A nanobody against a thioredoxin domain-containing protein from Batrachochytrium dendrobatidis

The nanobody covered a surface where two helices and their adjoining loops meet the edge of a sheet, mixing hydrophobic side chains with arginines and exposed backbone. The target was a thioredoxin domain-containing protein from the fungus Batrachochytrium dendrobatidis. All structures and binding effects described here were computed, not measured.

Target sequence: MVTPGTTIEAGDDLDAILRQAHHIPVIVDFYADWCGPCRILGPVLEKLVSANGKCILVKVNIDEAQEVSSRYQIASLPTVAAFRDGVLVDSFLGSRDPTFIKEFIEKISK

Starting nanobody: QVQLQESGGGLVQPGGSLRLSCTASESISRFLSIGWYRQISGKERELVARINNLGRSIDYSDSVKGRFTITRDNTKNTVYLQMNSLKRGDTAVYYCNARVTRGGDQDNIWGQGTQVTVSS

Numbering runs sequentially along each chain, without an antibody scheme. Every change was made in the binder, on the running best, initially the starting design.

Round 1 changed L to T at position 54 in CDR2, where the leucine lay against target Y72, I74 and L88. Predicted affinity fell. The variant could not be docked reliably, perhaps because threonine is too short and polar to fill this hydrophobic patch.

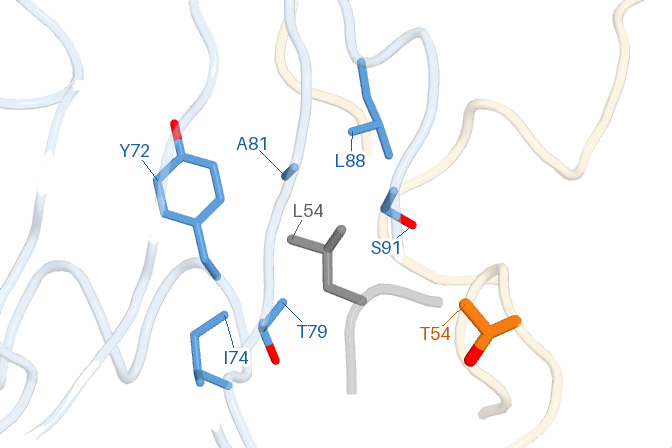
L to T at position 54, overlaid on the earlier pose near target Y72, I74 and L88, with the old side chain gray, the new one orange and target residues blue. Dashes in these pictures mark polar contacts in a single prediction; only those that persist from model to model count as bonds in the text.

Round 2 tried L to K at position 54, replacing the same hydrophobic contacts. It scored below the running best. Again the pose was uncertain. Lysine has length but brings a charge, so both results suggested a need for uncharged, nonpolar bulk.

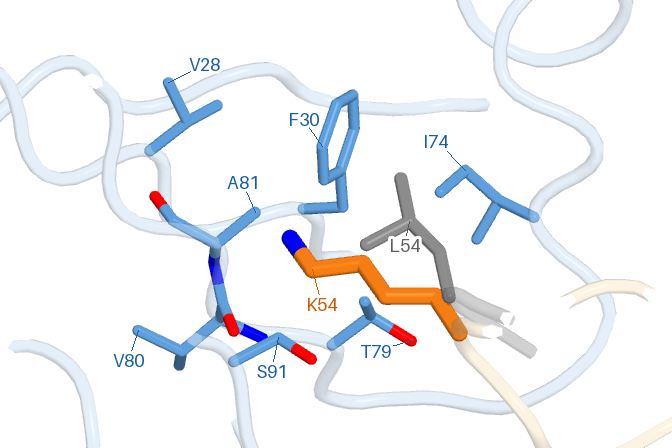
L to K at position 54, overlaid on the earlier pose near target I74, T79 and A81.

In round 3, G to N at position 104 altered a CDR3 glycine that only grazed target D15, L18, R19 and G86. Predicted binding was reduced. No dependable pose emerged; the loop may need glycine's small size or backbone freedom here.

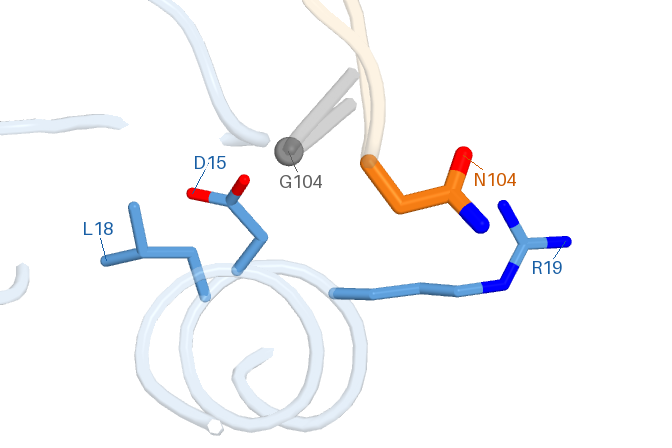
G to N at position 104, beside target D15, L18 and R19.

Round 4 made G to W at position 103, the neighboring glycine, which brushed target R19, D85 and G86. Predicted affinity rose, and this became the running best. Tryptophan packed against target R19, H22, D85 and G86, while its backbone hydrogen-bonded to R19 and G86. Binder S33 gained a hydrogen bond to target Q73, and binder T101 lost one to target G86. The broad ring probably filled space that glycine had left empty.

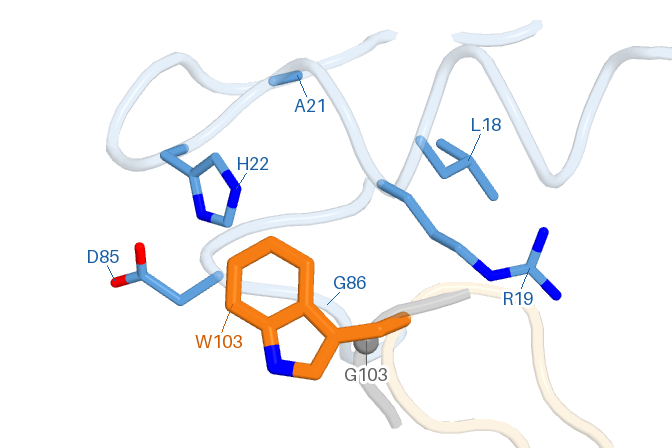
G to W at position 103, among target R19, H22, D85 and G86.

Round 5 changed R to H at position 56 in CDR2, where arginine rested on target L93, near the like charge of target R96. Predicted binding was essentially unchanged, and arginine stayed. Histidine packed on target F92 and L93, but binder S33 lost its bond to target Q73. Any relief from repulsion may have been offset.

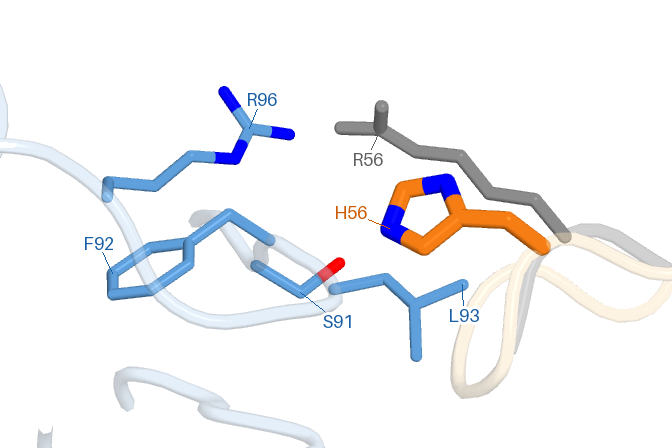
R to H at position 56, near target F92, L93 and R96.

Round 6 combined L to S at position 32, S to L at position 33 and S to F at position 57. Binder L32 had touched target Y72, S33 had hydrogen-bonded to target Q73, and S57 had skimmed target A75. The result was a large predicted loss. Without a trustworthy pose, the damage could not be assigned to any one change.

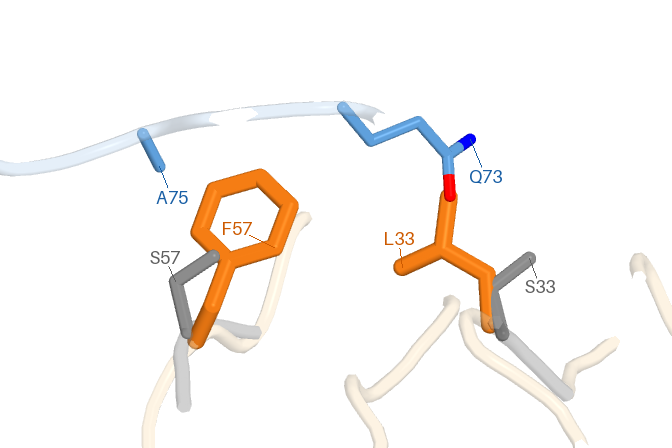
S to F at position 57 and S to L at position 33, overlaid on the earlier pose by target Q73 and A75.

Round 7 introduced G to M at position 55, a CDR2 glycine in faint contact with target S76, T79 and L93. The variant scored far above the running best and replaced it. Methionine spread across target I74, A75, S76, T79 and L93, its flexible, nonpolar chain probably suiting this uneven patch. The pose also shifted: binder R30 reached target V87 and binder L32 reached target F83, while binder L54 left target I74. Some of the benefit may have come from this reseating.

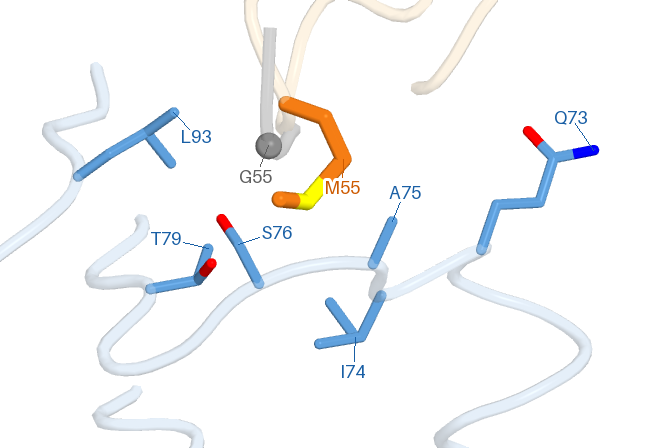
G to M at position 55, against target I74, A75, S76, T79 and L93.

In round 8 came T to I at position 101 in CDR3. In the shifted pose, threonine packed on target Y72 and F83 and again hydrogen-bonded to the target G86 backbone. The change was inferior by the score. Isoleucine kept the packing but lacked the hydrogen bond, suggesting that the hydroxyl was useful in this pose.

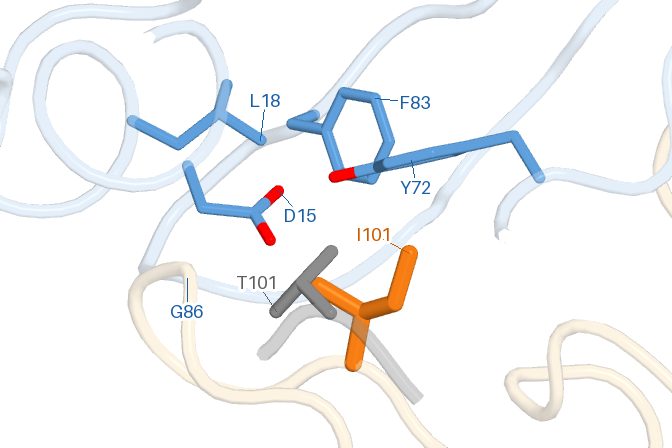
T to I at position 101, near target Y72, F83 and G86.

Round 9 tested W to F at position 103, where tryptophan now lay mainly on target R19. Predicted affinity fell. Phenylalanine sat against target H22 and D85 instead, making a backbone hydrogen bond with D85. The larger ring may be better at covering the arginine, although contacts elsewhere also rearranged.

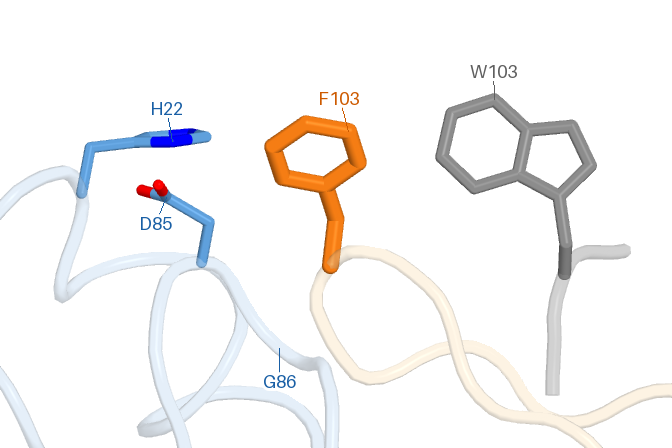
W to F at position 103, with the old binder overlaid on the new pose by target H22, D85 and G86.

Round 10 changed R to S at position 30 in CDR1. Arginine had packed on target V87 and shared a backbone hydrogen bond with target L88. A predicted loss followed. Serine still touched V87, but the backbone bond disappeared, as did hydrogen bonds from binder S33 and N52 to target Q73. The long side chain may have helped seat the loop.

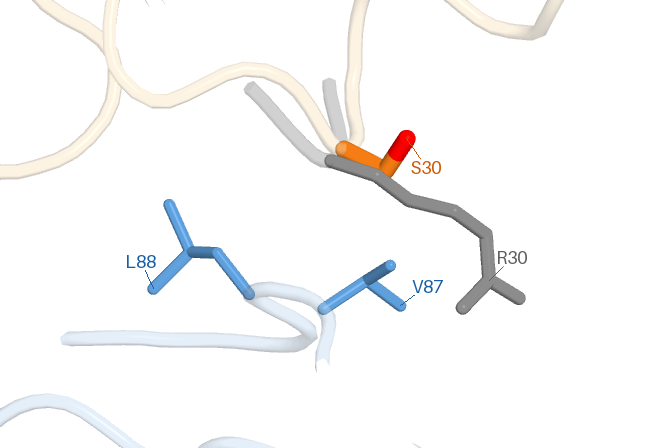
R to S at position 30, beside target V87 and L88.

Round 11 made D to E at position 107, a CDR3 aspartate lying against target R71. Predicted binding was sharply reduced. Glutamate found no lasting target contact, and binder contacts with target F83 and Q73 were lost. The extra length may have disturbed the loop, but the contacts did not fully explain so large an effect.

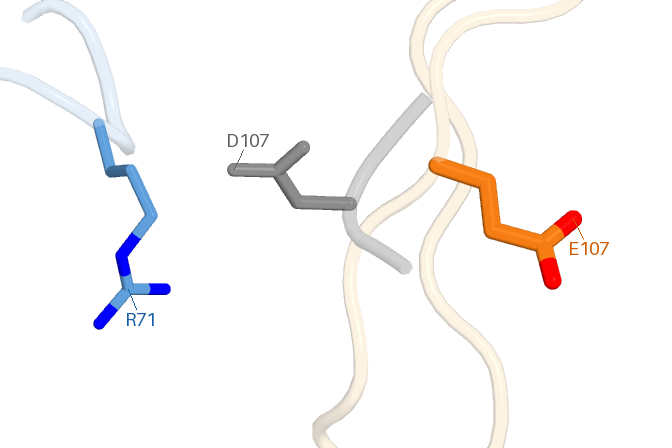
D to E at position 107, near target R71.

Round 12 revisited R to H at position 56, where arginine now formed a salt bridge with target D90 and a hydrogen bond to the target S91 backbone. This time the variant scored far below the running best. Histidine bonded to S91 but lost the salt bridge. Arginine's charge had probably become valuable after the pose shifted, which would explain the contrast with round 5.

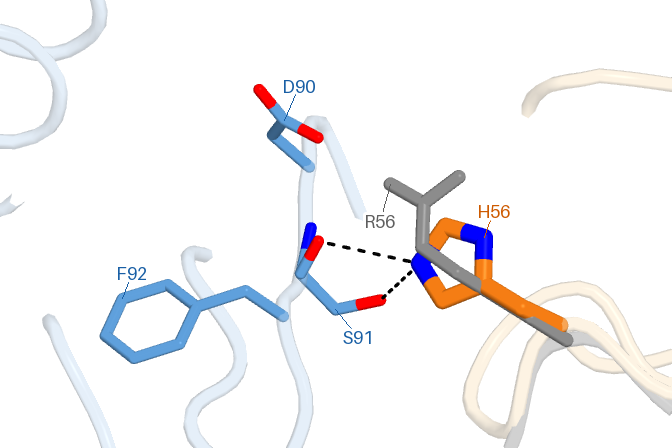
R to H at position 56, near target D90, S91 and F92.

Round 13 combined S to N at position 33, R to K at position 102 and D to W at position 107. Binder S33 had bonded to target Q73, and D107 had touched target R71. Binder R102 had contacted target D15 and R19 and paired with target E67, but sat near the like charge of target R71. The set was superior by the score and became the running best. The pose moved again: N33 kept the Q73 bond, K102 lay on target V87, and W107 had no persistent target contact. Binder W103 gained packing on target L18 and H22. This fuller seating may have helped, but no single change could be credited.

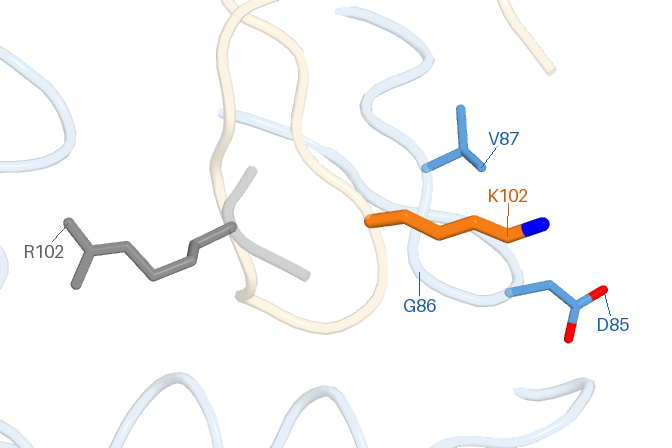
R to K at position 102, with the old binder overlaid on the new pose by target D85, G86 and V87.

Round 14 tried L to I at position 32, where leucine packed on target Y72. Predicted affinity fell steeply. Isoleucine still touched Y72, so the contacts offered little explanation; branching close to the backbone may have fitted CDR1 poorly.

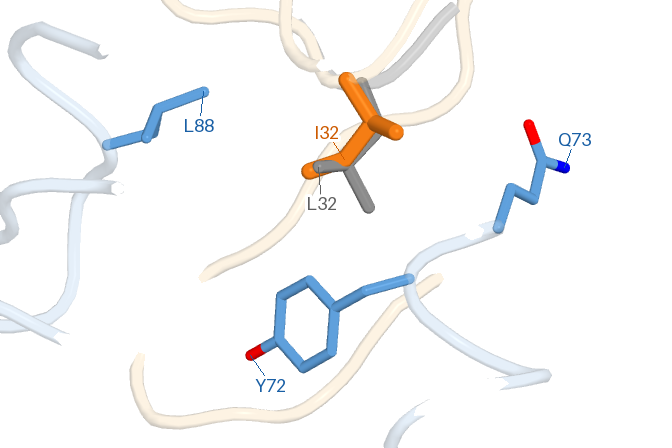
L to I at position 32, near target Y72, Q73 and L88.

Round 15 joined S to G at position 29, R to K at position 30 and M to L at position 55. Binder S29 had grazed target L88, R30 had rested on target V87, and M55 had covered target I74, A75, S76 and T79. The set was far inferior by the score. G29 and K30 only brushed L88, and L55 kept just A75. Reduced packing was a plausible cause, though the changes were not separated.

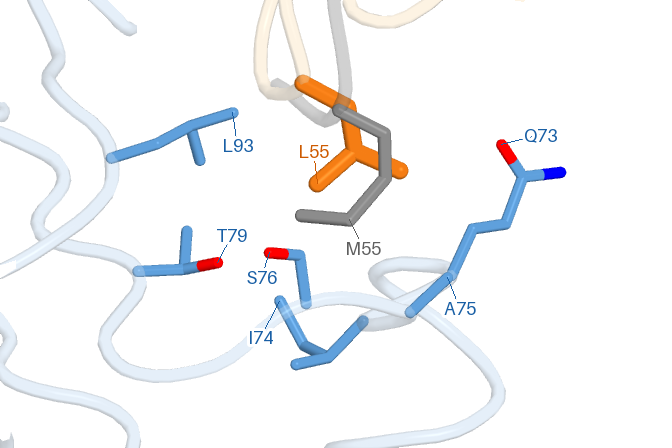
M to L at position 55, near target I74, A75, S76 and T79.

Round 16 brought S to I at position 29, N to I at position 33 and N to V at position 52. The serine had skimmed target L88, and both asparagines had hydrogen-bonded to target Q73. Predicted binding was about the same, so the running best stood. I29 lightly touched target L88 and V89, while I33 and V52 packed on Q73. Nonpolar contact seemed able to substitute for those hydrogen bonds in this combination.

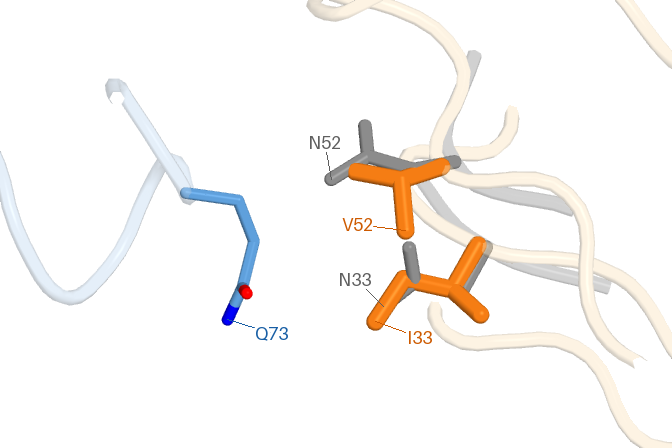
N to I at position 33 and N to V at position 52, around target Q73.

Round 17 combined F to N at position 31, L to V at position 32 and D to E at position 105. Binder F31 had grazed target L88, L32 had packed on target Y72, and D105 had formed a salt bridge with target R19. A large predicted loss resulted. E105 preserved the bridge, whereas N31 and V32 made no stable target contact. Together with round 14, this cast suspicion on position 32 without isolating it.

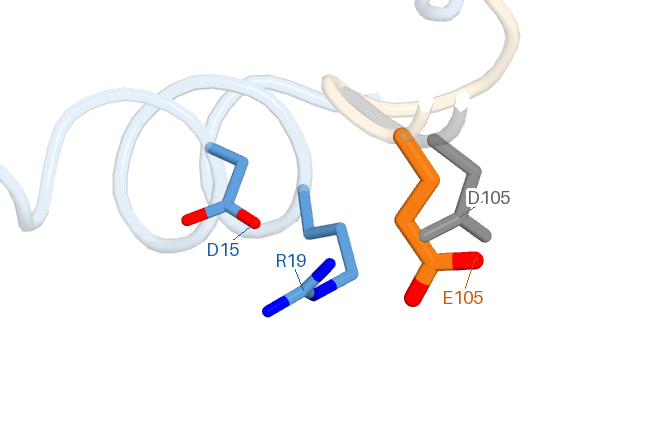
D to E at position 105, near target D15 and R19.

Round 18 changed Q to N at position 106, where glutamine packed on target R71 and hydrogen-bonded to its backbone. It scored below the running best. Asparagine kept both interactions, but binder D105 now lay near the like charge of target D15. The shorter side chain may have drawn the loop into that repulsion.

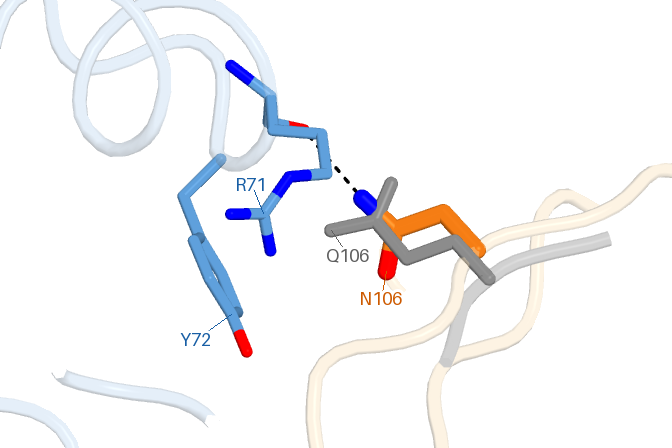
Q to N at position 106, beside target R71 and Y72.

The best design overall came from round 13. It carried G to W at position 103, G to M at position 55, S to N at position 33, R to K at position 102 and D to W at position 107. It scored far above the start, with a confidently modelled interface.

Final nanobody: QVQLQESGGGLVQPGGSLRLSCTASESISRFLNIGWYRQISGKERELVARINNLMRSIDYSDSVKGRFTITRDNTKNTVYLQMNSLKRGDTAVYYCNARVTKWGDQWNIWGQGTQVTVSS

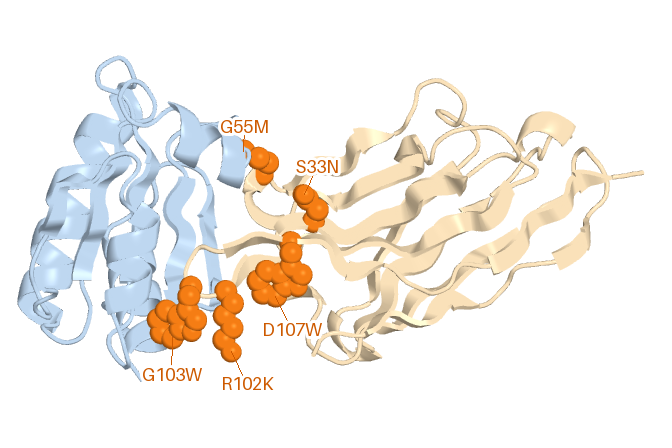
The final complex, with the target pale blue, the binder pale orange and side chains that differ from the start as orange spheres.

The predictions favor large side chains at two binder positions that began as glycine: flexible methionine at 55 over target I74, A75, S76 and T79, and tryptophan at 103 among target L18, R19, H22, D85 and G86. They also favor leucines at 32 and 54 against target Y72, arginine at 30 on target V87, and arginine at 56 near target D90 and S91. In CDR3, they support glycine at 104 and glutamine at 106 reaching the target R71 backbone. An acid at 105 paired with target R19 in the final model, though its value was never tested alone. Positions 33 and 52, facing target Q73, appeared to accept polar or nonpolar side chains. The predictions disfavor polar or charged residues at 54, branching near the backbone at 32, removing the hydroxyl at 101 and glutamate at 107. Even conservative changes were often costly in these models, and a change tolerated in one pose needed retesting once the pose moved.